Mutating a nanobody against a UPF0033 domain-containing protein

The target is a UPF0033 domain-containing protein.

Target sequence: MAEQKVDVKGETCPVPLVEARKALRKAAPGDIVEIEGTHPASKKEIPMAVEALGLELVDIQEKNGVWTIKIRK

Starting nanobody, numbered sequentially along the chain: QVKLEESGGGLVQAGRSLRLSCAASEHIDNLKAMGWFRQAPGKERESVAVIRSPLDRTSYADSVKGRFTISRDNAKKTLYLQMNSLKPEDTAVYYCAARRYGSREFDSWGQGTQVTVSS

Predicted complex (target, then binder):
């Protein structure tokens, strides 16, 4: 089981979602993908896309305008 | 754990309305679910209404459908329960609860607020 980190701080749509999908495509089953960003719309869009893919959201956090989303492939 | 504080309870005549509020210590869009539960004297605590992330899907107990509405304001970190057409049977302590991602159950609870509906 591996963990990938994706830094999309400062990016706006569609970049955070595109990078999240790209990392998930590369990840093996059971891997963790962690996305870190700042765009409010992407904080909503990424969990919606993860649910549509049938994947597990493990954690969502936000501090000082920086959110993290942890996903299990 | 999320710290939760309920408010808005009180004594009200049947047929009237109340709105409950629940203030949270963190961003509530980080949570997998939030909900309202209630416990009347001598009864088990029951689910009243639940709202689930990320699509804000809602569910309600049959006894409150059409009368109660759960909602939340992410900017204010606040969960609401609008209670219309109140009945004496709605008399209970109402609790706000939250479920974090990765948790199997609701793991954060408020202290409760009393709602009393008189005929």

All structures and binding changes here are computer predictions, with nothing measured in the lab.

The first variant is N30Y, in the nanobody's CDR1, where N30 hydrogen bonds to target K43 and rests against I60 and Q61. Compared with the starting design, it shows a predicted loss of affinity. No reliable pose emerges, so its contacts are unknown, but a tyrosine ring may be too bulky for a spot that suits a small amide. The starting design remains the template, meaning the best design so far, on which each new mutation is made.

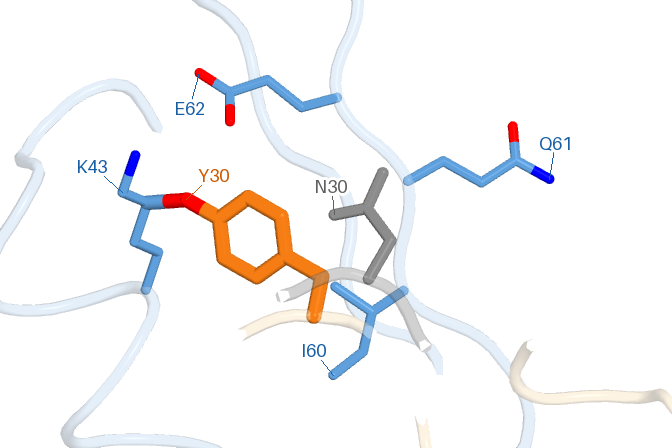
N30Y near target K43, I60, Q61 and E62, with the old side chain in gray, the new one in orange and the target's residues in blue. Each close-up shows one of several predicted models, with close polar atoms joined by dashes; the text follows the consensus of the predictions, so the two can differ.

Next is G102L in CDR3, where the glycine only grazes target V58. Think of this as a neutral mutation for predicted binding. The leucine does lie against V58 and D59 on the target's strand, but added contact need not help, perhaps because it buries little at this edge. G102 stays.

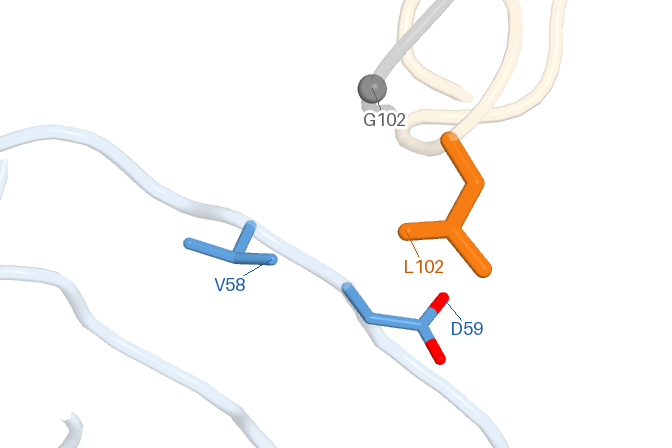
G102L beside target V58 and D59.

D29E lengthens a CDR1 side chain that forms a salt bridge with target K43. The computed binding call is weakened relative to the template, and the model cannot place the variant with confidence. Since the charge is the same, the extra methylene may upset the local geometry or the shape of the loop.

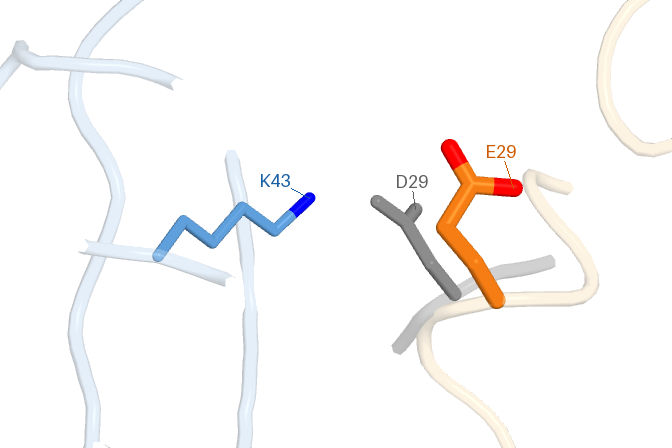
D29E with target K43.

Y101N replaces a CDR3 tyrosine that packs against target L57 and I60. With this mutation, the modelled interaction is undermined. There is no trustworthy pose to inspect, though a short, polar asparagine would presumably cover those two hydrophobic residues poorly.

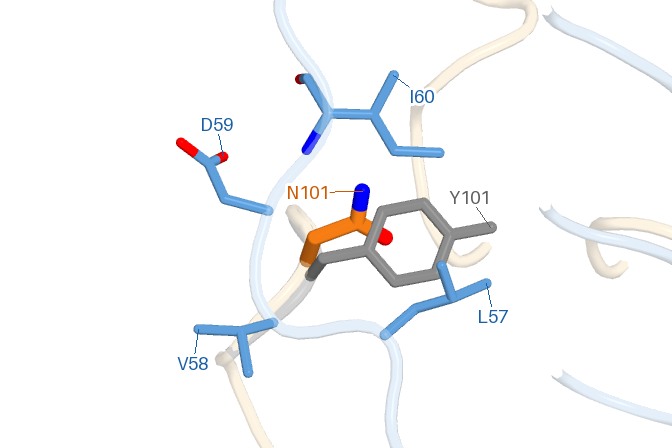
Y101N, laid onto the earlier design's pose, with target L57, V58, D59 and I60.

Y101M offers the same L57 and I60 patch a flexible, nonpolar side chain. Against the template, predicted affinity drops, and the pose is again uncertain. Hydrophobicity alone seems insufficient, which suggests that the shape of the tyrosine matters.

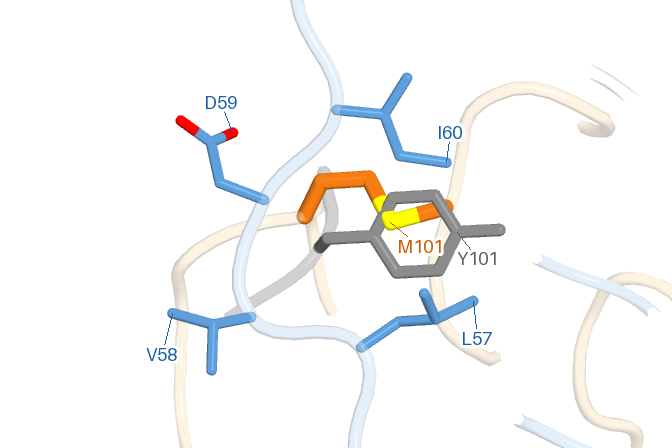
Y101M by target residues L57 to I60.

Y101V trades the ring on that patch for a short, branched side chain. Count it as a predicted downgrade, also without a dependable pose. Valine probably cannot reach across the surface that tyrosine covers. The template keeps Y101.

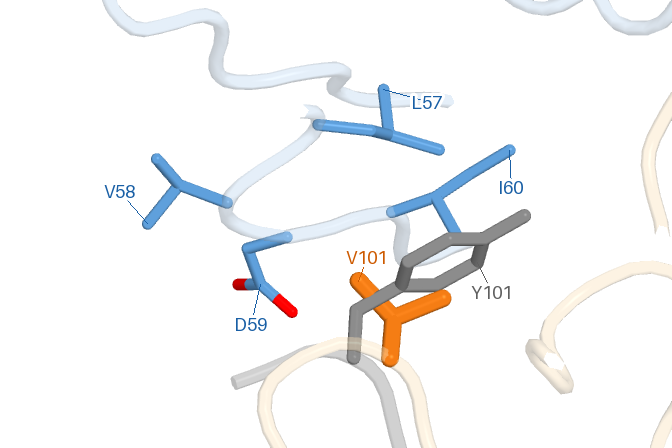
Y101V facing target L57, V58, D59 and I60.

L55Y is in CDR2, where the leucine leans on M48 in the target's helix. Here the computed call is greatly improved binding. The tyrosine still packs against M48, extends to E51 and makes a hydrogen bond to the M48 backbone. A broad ring with a hydroxyl at its tip likely suits a helix face that offers both nonpolar surface and a polar partner. This variant becomes the template.

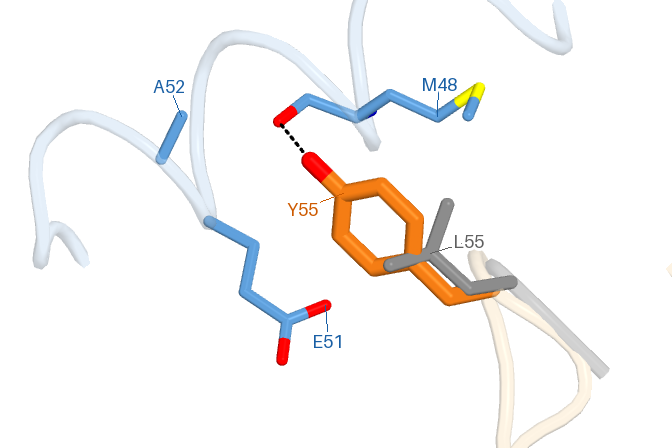
L55Y against target M48, E51 and A52.

S53H, also in CDR2, replaces a serine that just brushes target E51. Due to this mutation, the predicted interaction is strongly reinforced. The histidine sits against target P47, so it plausibly fills space that serine leaves empty, and flat rings often pack well on proline. The template now carries S53H+L55Y.

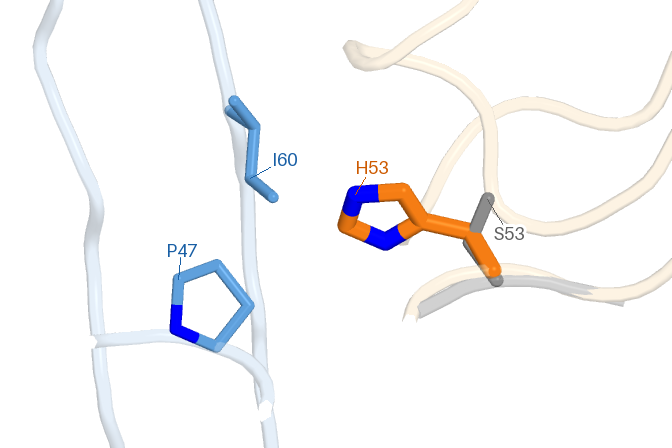
S53H with target P47 and I60.

A33E changes a CDR1 alanine that has no persistent contact with the target. Compared with the template, it shows essentially no change in predicted affinity. The glutamate finds no steady partner either, so the added charge appears to have little to act on. The mutation is not kept.

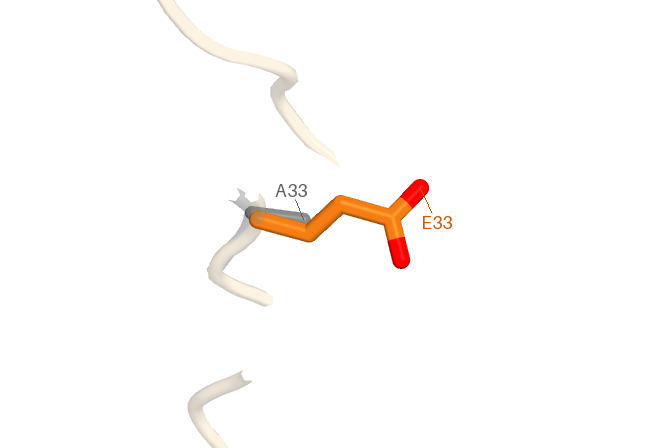
A33E, with no target residue close enough to draw.

R57Y removes a CDR2 arginine that, in the current template, forms a salt bridge with target E51. Think of it as a downgrade to modelled binding. The tyrosine makes no lasting contact with the target, and the nanobody adopts a different pose. With the whole arrangement changed, the loss cannot be pinned on the missing salt bridge alone.

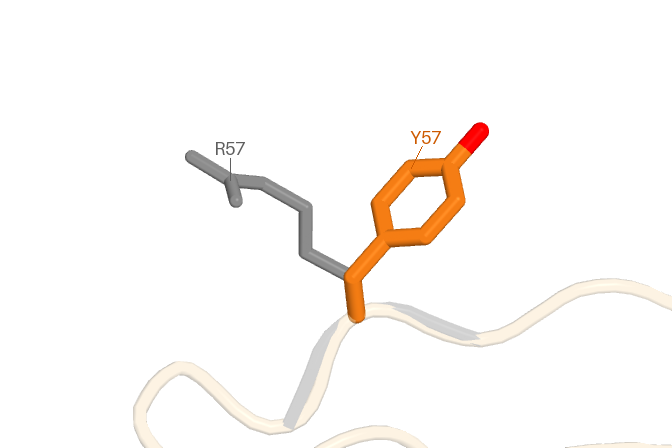
R57Y, with the old binder laid onto the new pose and no target residue near enough to draw.

Y55L restores the original leucine in place of the tyrosine that touches target M48 and E51 and bonds to the M48 backbone. The predicted call is weaker binding than the template. Leucine keeps only the packing on M48, and the salt bridge from nanobody R57 to target E51 disappears as well. Y55 therefore seems to matter even with H53 present, possibly in part by holding the loop where the arginine can reach its partner. Y55 stays.

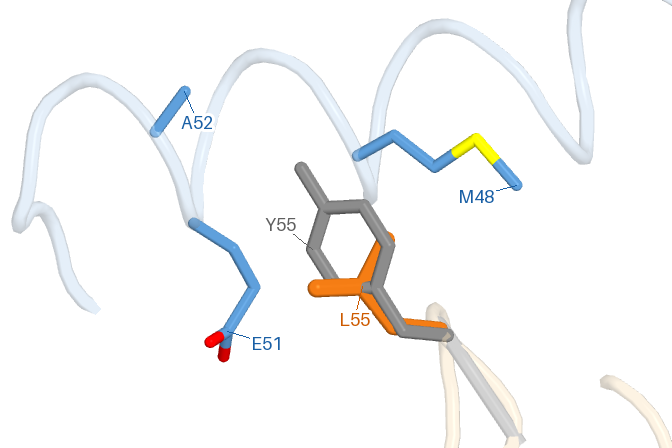
Y55L near target M48, E51 and A52.

I28T alters a CDR1 isoleucine with no stable target contact. With it, the computed interaction is reinforced. The threonine has no stable contact either, and the neighboring D29 loses its salt bridge to target K43, so the contacts do not explain the gain. That bridge is apparently dispensable here. The template becomes I28T+S53H+L55Y.

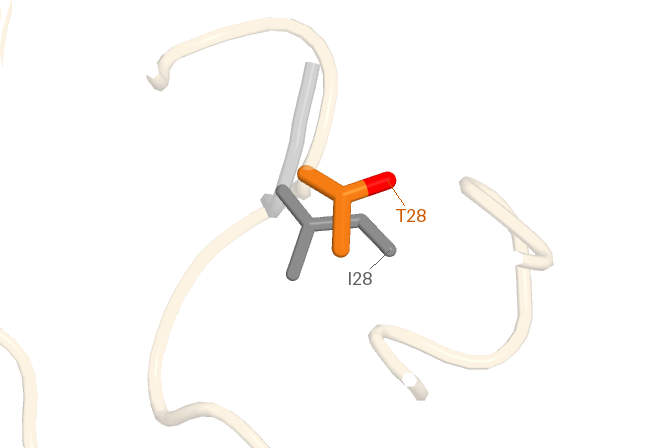
I28T, with no target residue within drawing range.

P54G removes the CDR2 proline that nestles against target P47 and M48. Relative to the template, the variant shows a large predicted loss of affinity, and the model settles on no convincing pose. Glycine gives up the packing surface and frees the backbone, either of which could unsettle the flanking H53 and Y55.

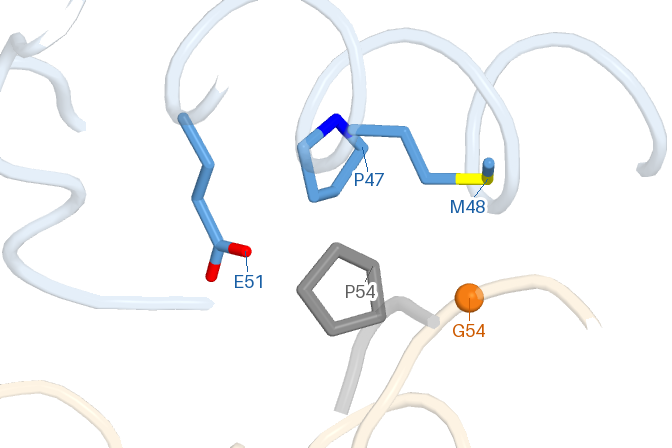
P54G by target P47, M48 and E51.

P54V puts a nonpolar side chain of similar size in the proline's place against P47 and M48. This amounts to a major downgrade in predicted binding. Valine still touches both target residues and reaches E51 too, so lost contact is not the explanation. More likely, proline's ring fixes a backbone shape that the loop needs.

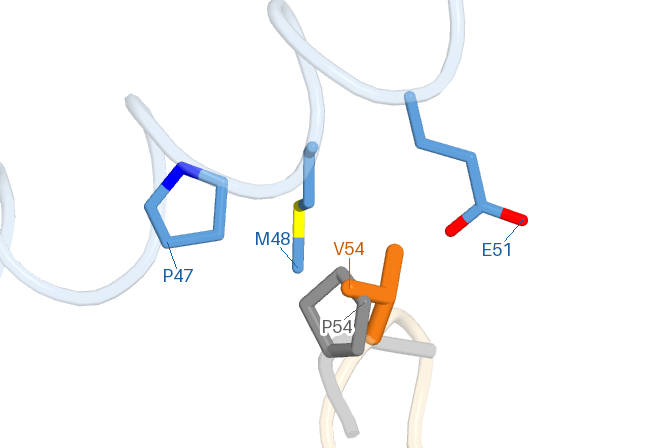
P54V with target P47, M48 and E51.

Y101H changes the CDR3 tyrosine, which now lies across target L57, D59 and I60. The computed call is much weaker binding. Histidine keeps those contacts and adds V58, while in CDR1, D29 gains a salt bridge to target K44 and N30 loses touch with Q61. The smaller, more polar ring may cover the hydrophobic patch less well and let the interface shift.

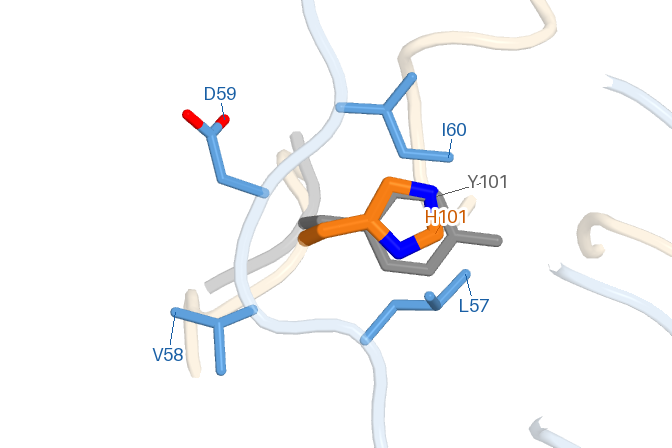
Y101H along target L57, V58, D59 and I60.

R57P swaps the nanobody arginine paired with target E51 for proline. Due to this mutation, the predicted interaction is badly undermined, and no credible pose results. Beyond removing the charge, proline restricts the backbone and lacks an amide hydrogen, so it may distort this end of CDR2.

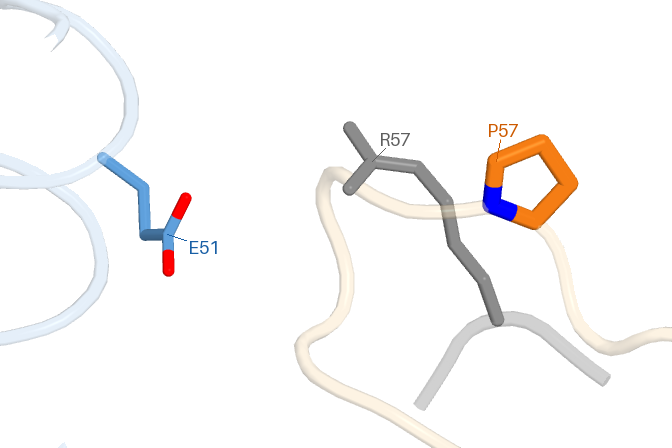
R57P with target E51.

R57H replaces the same partner of E51 with a shorter, mostly neutral residue. Compared with the template, predicted affinity is about the same. Histidine makes no steady target contact, so the salt bridge looks optional. The losses with tyrosine and proline then more likely reflect what those residues do to the loop or the pose. R57 is retained.

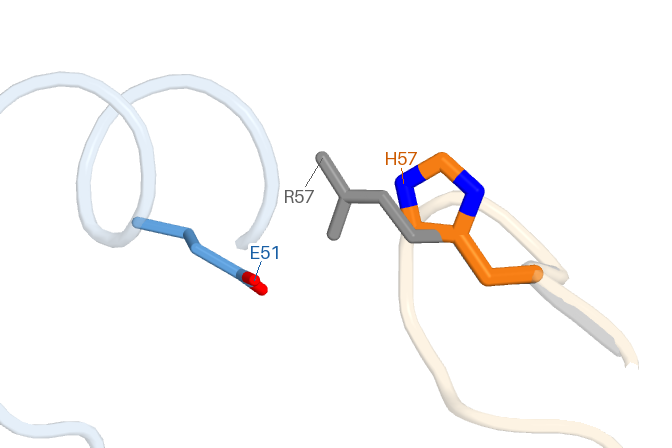
R57H with target E51.

Y101W enlarges the ring that rests on target L57, D59 and I60. Think of it as a steep downgrade in modelled binding. Tryptophan touches the same residues, and nanobody P54 picks up a contact with target E51, so the contacts give no clear reason. Taken with the other substitutions at 101, it suggests a site fitted closely to tyrosine's size and shape.

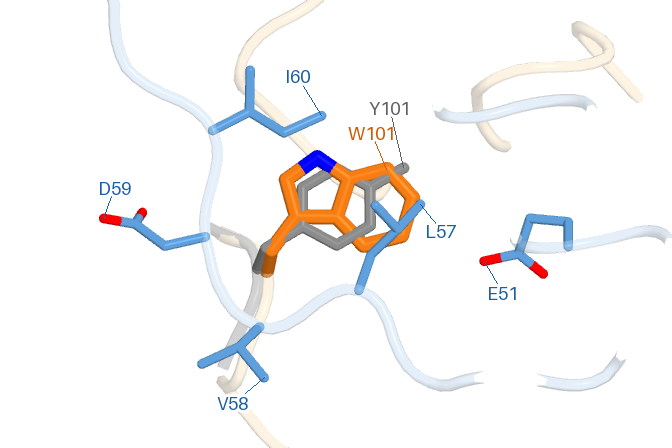
Y101W with target E51 and the strand from L57 to I60.

P54R puts a long, charged side chain where the proline meets target P47 and M48. The predicted call is severely weakened binding, with the pose left in doubt. Although target E51 is nearby, arginine probably suits this nonpolar spot poorly, and like glycine and valine it lacks proline's backbone constraint.

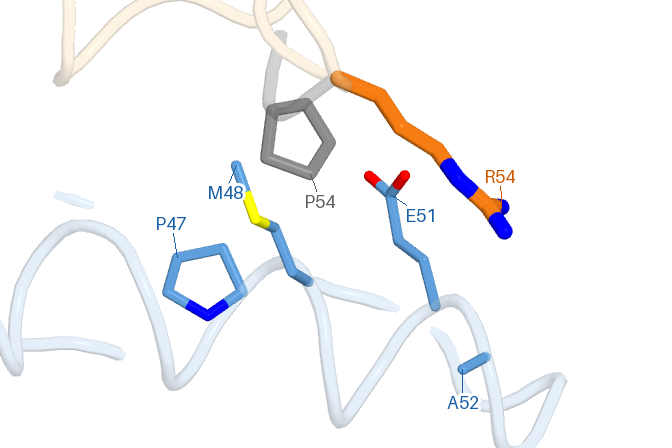
P54R near target P47, M48, E51 and A52.

The best design overall is I28T+S53H+L55Y, which is predicted to bind far better than the starting nanobody and has a confidently modelled interface.

Final sequence: QVKLEESGGGLVQAGRSLRLSCAASEHTDNLKAMGWFRQAPGKERESVAVIRHPYDRTSYADSVKGRFTISRDNAKKTLYLQMNSLKPEDTAVYYCAARRYGSREFDSWGQGTQVTVSS

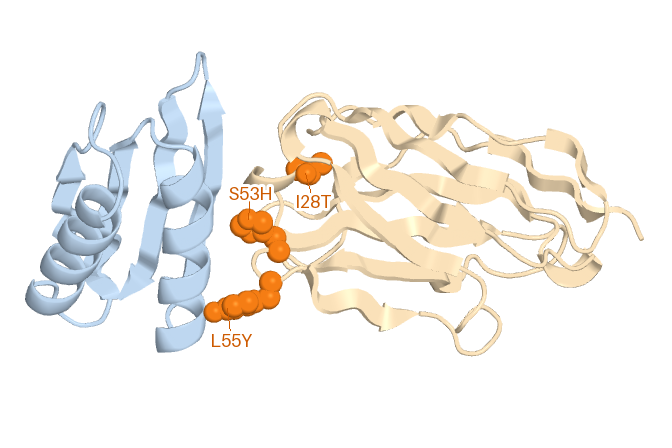
The whole final complex, with the target in pale blue, the nanobody in pale orange and the side chains that differ from the start as orange spheres.

The predictions favor a binder that covers both the target's helix face and the adjacent strand. On the helix, that means three consecutive rings in CDR2: H53 against target P47, a rigid P54 against P47 and M48, and Y55 lying on M48 and E51 with a hydrogen bond to the M48 backbone. On the strand, they favor tyrosine at nanobody position 101, across target L57, D59 and I60, over every alternative tried. In CDR1, the small, polar N30 links target K43 to I60 and Q61, H27 rests on target E62 but is untested, and threonine is preferred to isoleucine at 28 for no evident reason.

Salt bridges appear to count for less than fit, since those from nanobody D29 and R57 can each be lost without a predicted penalty. Framework R72 sits near the like-charged target K44, but no variant tests whether that costs anything. The predictions argue against replacing the nanobody's P54 or Y101, reverting Y55, or using tyrosine at 30, glutamate at 29, or tyrosine or proline at 57. Leucine at 102 and glutamate at 33 bring no computed benefit.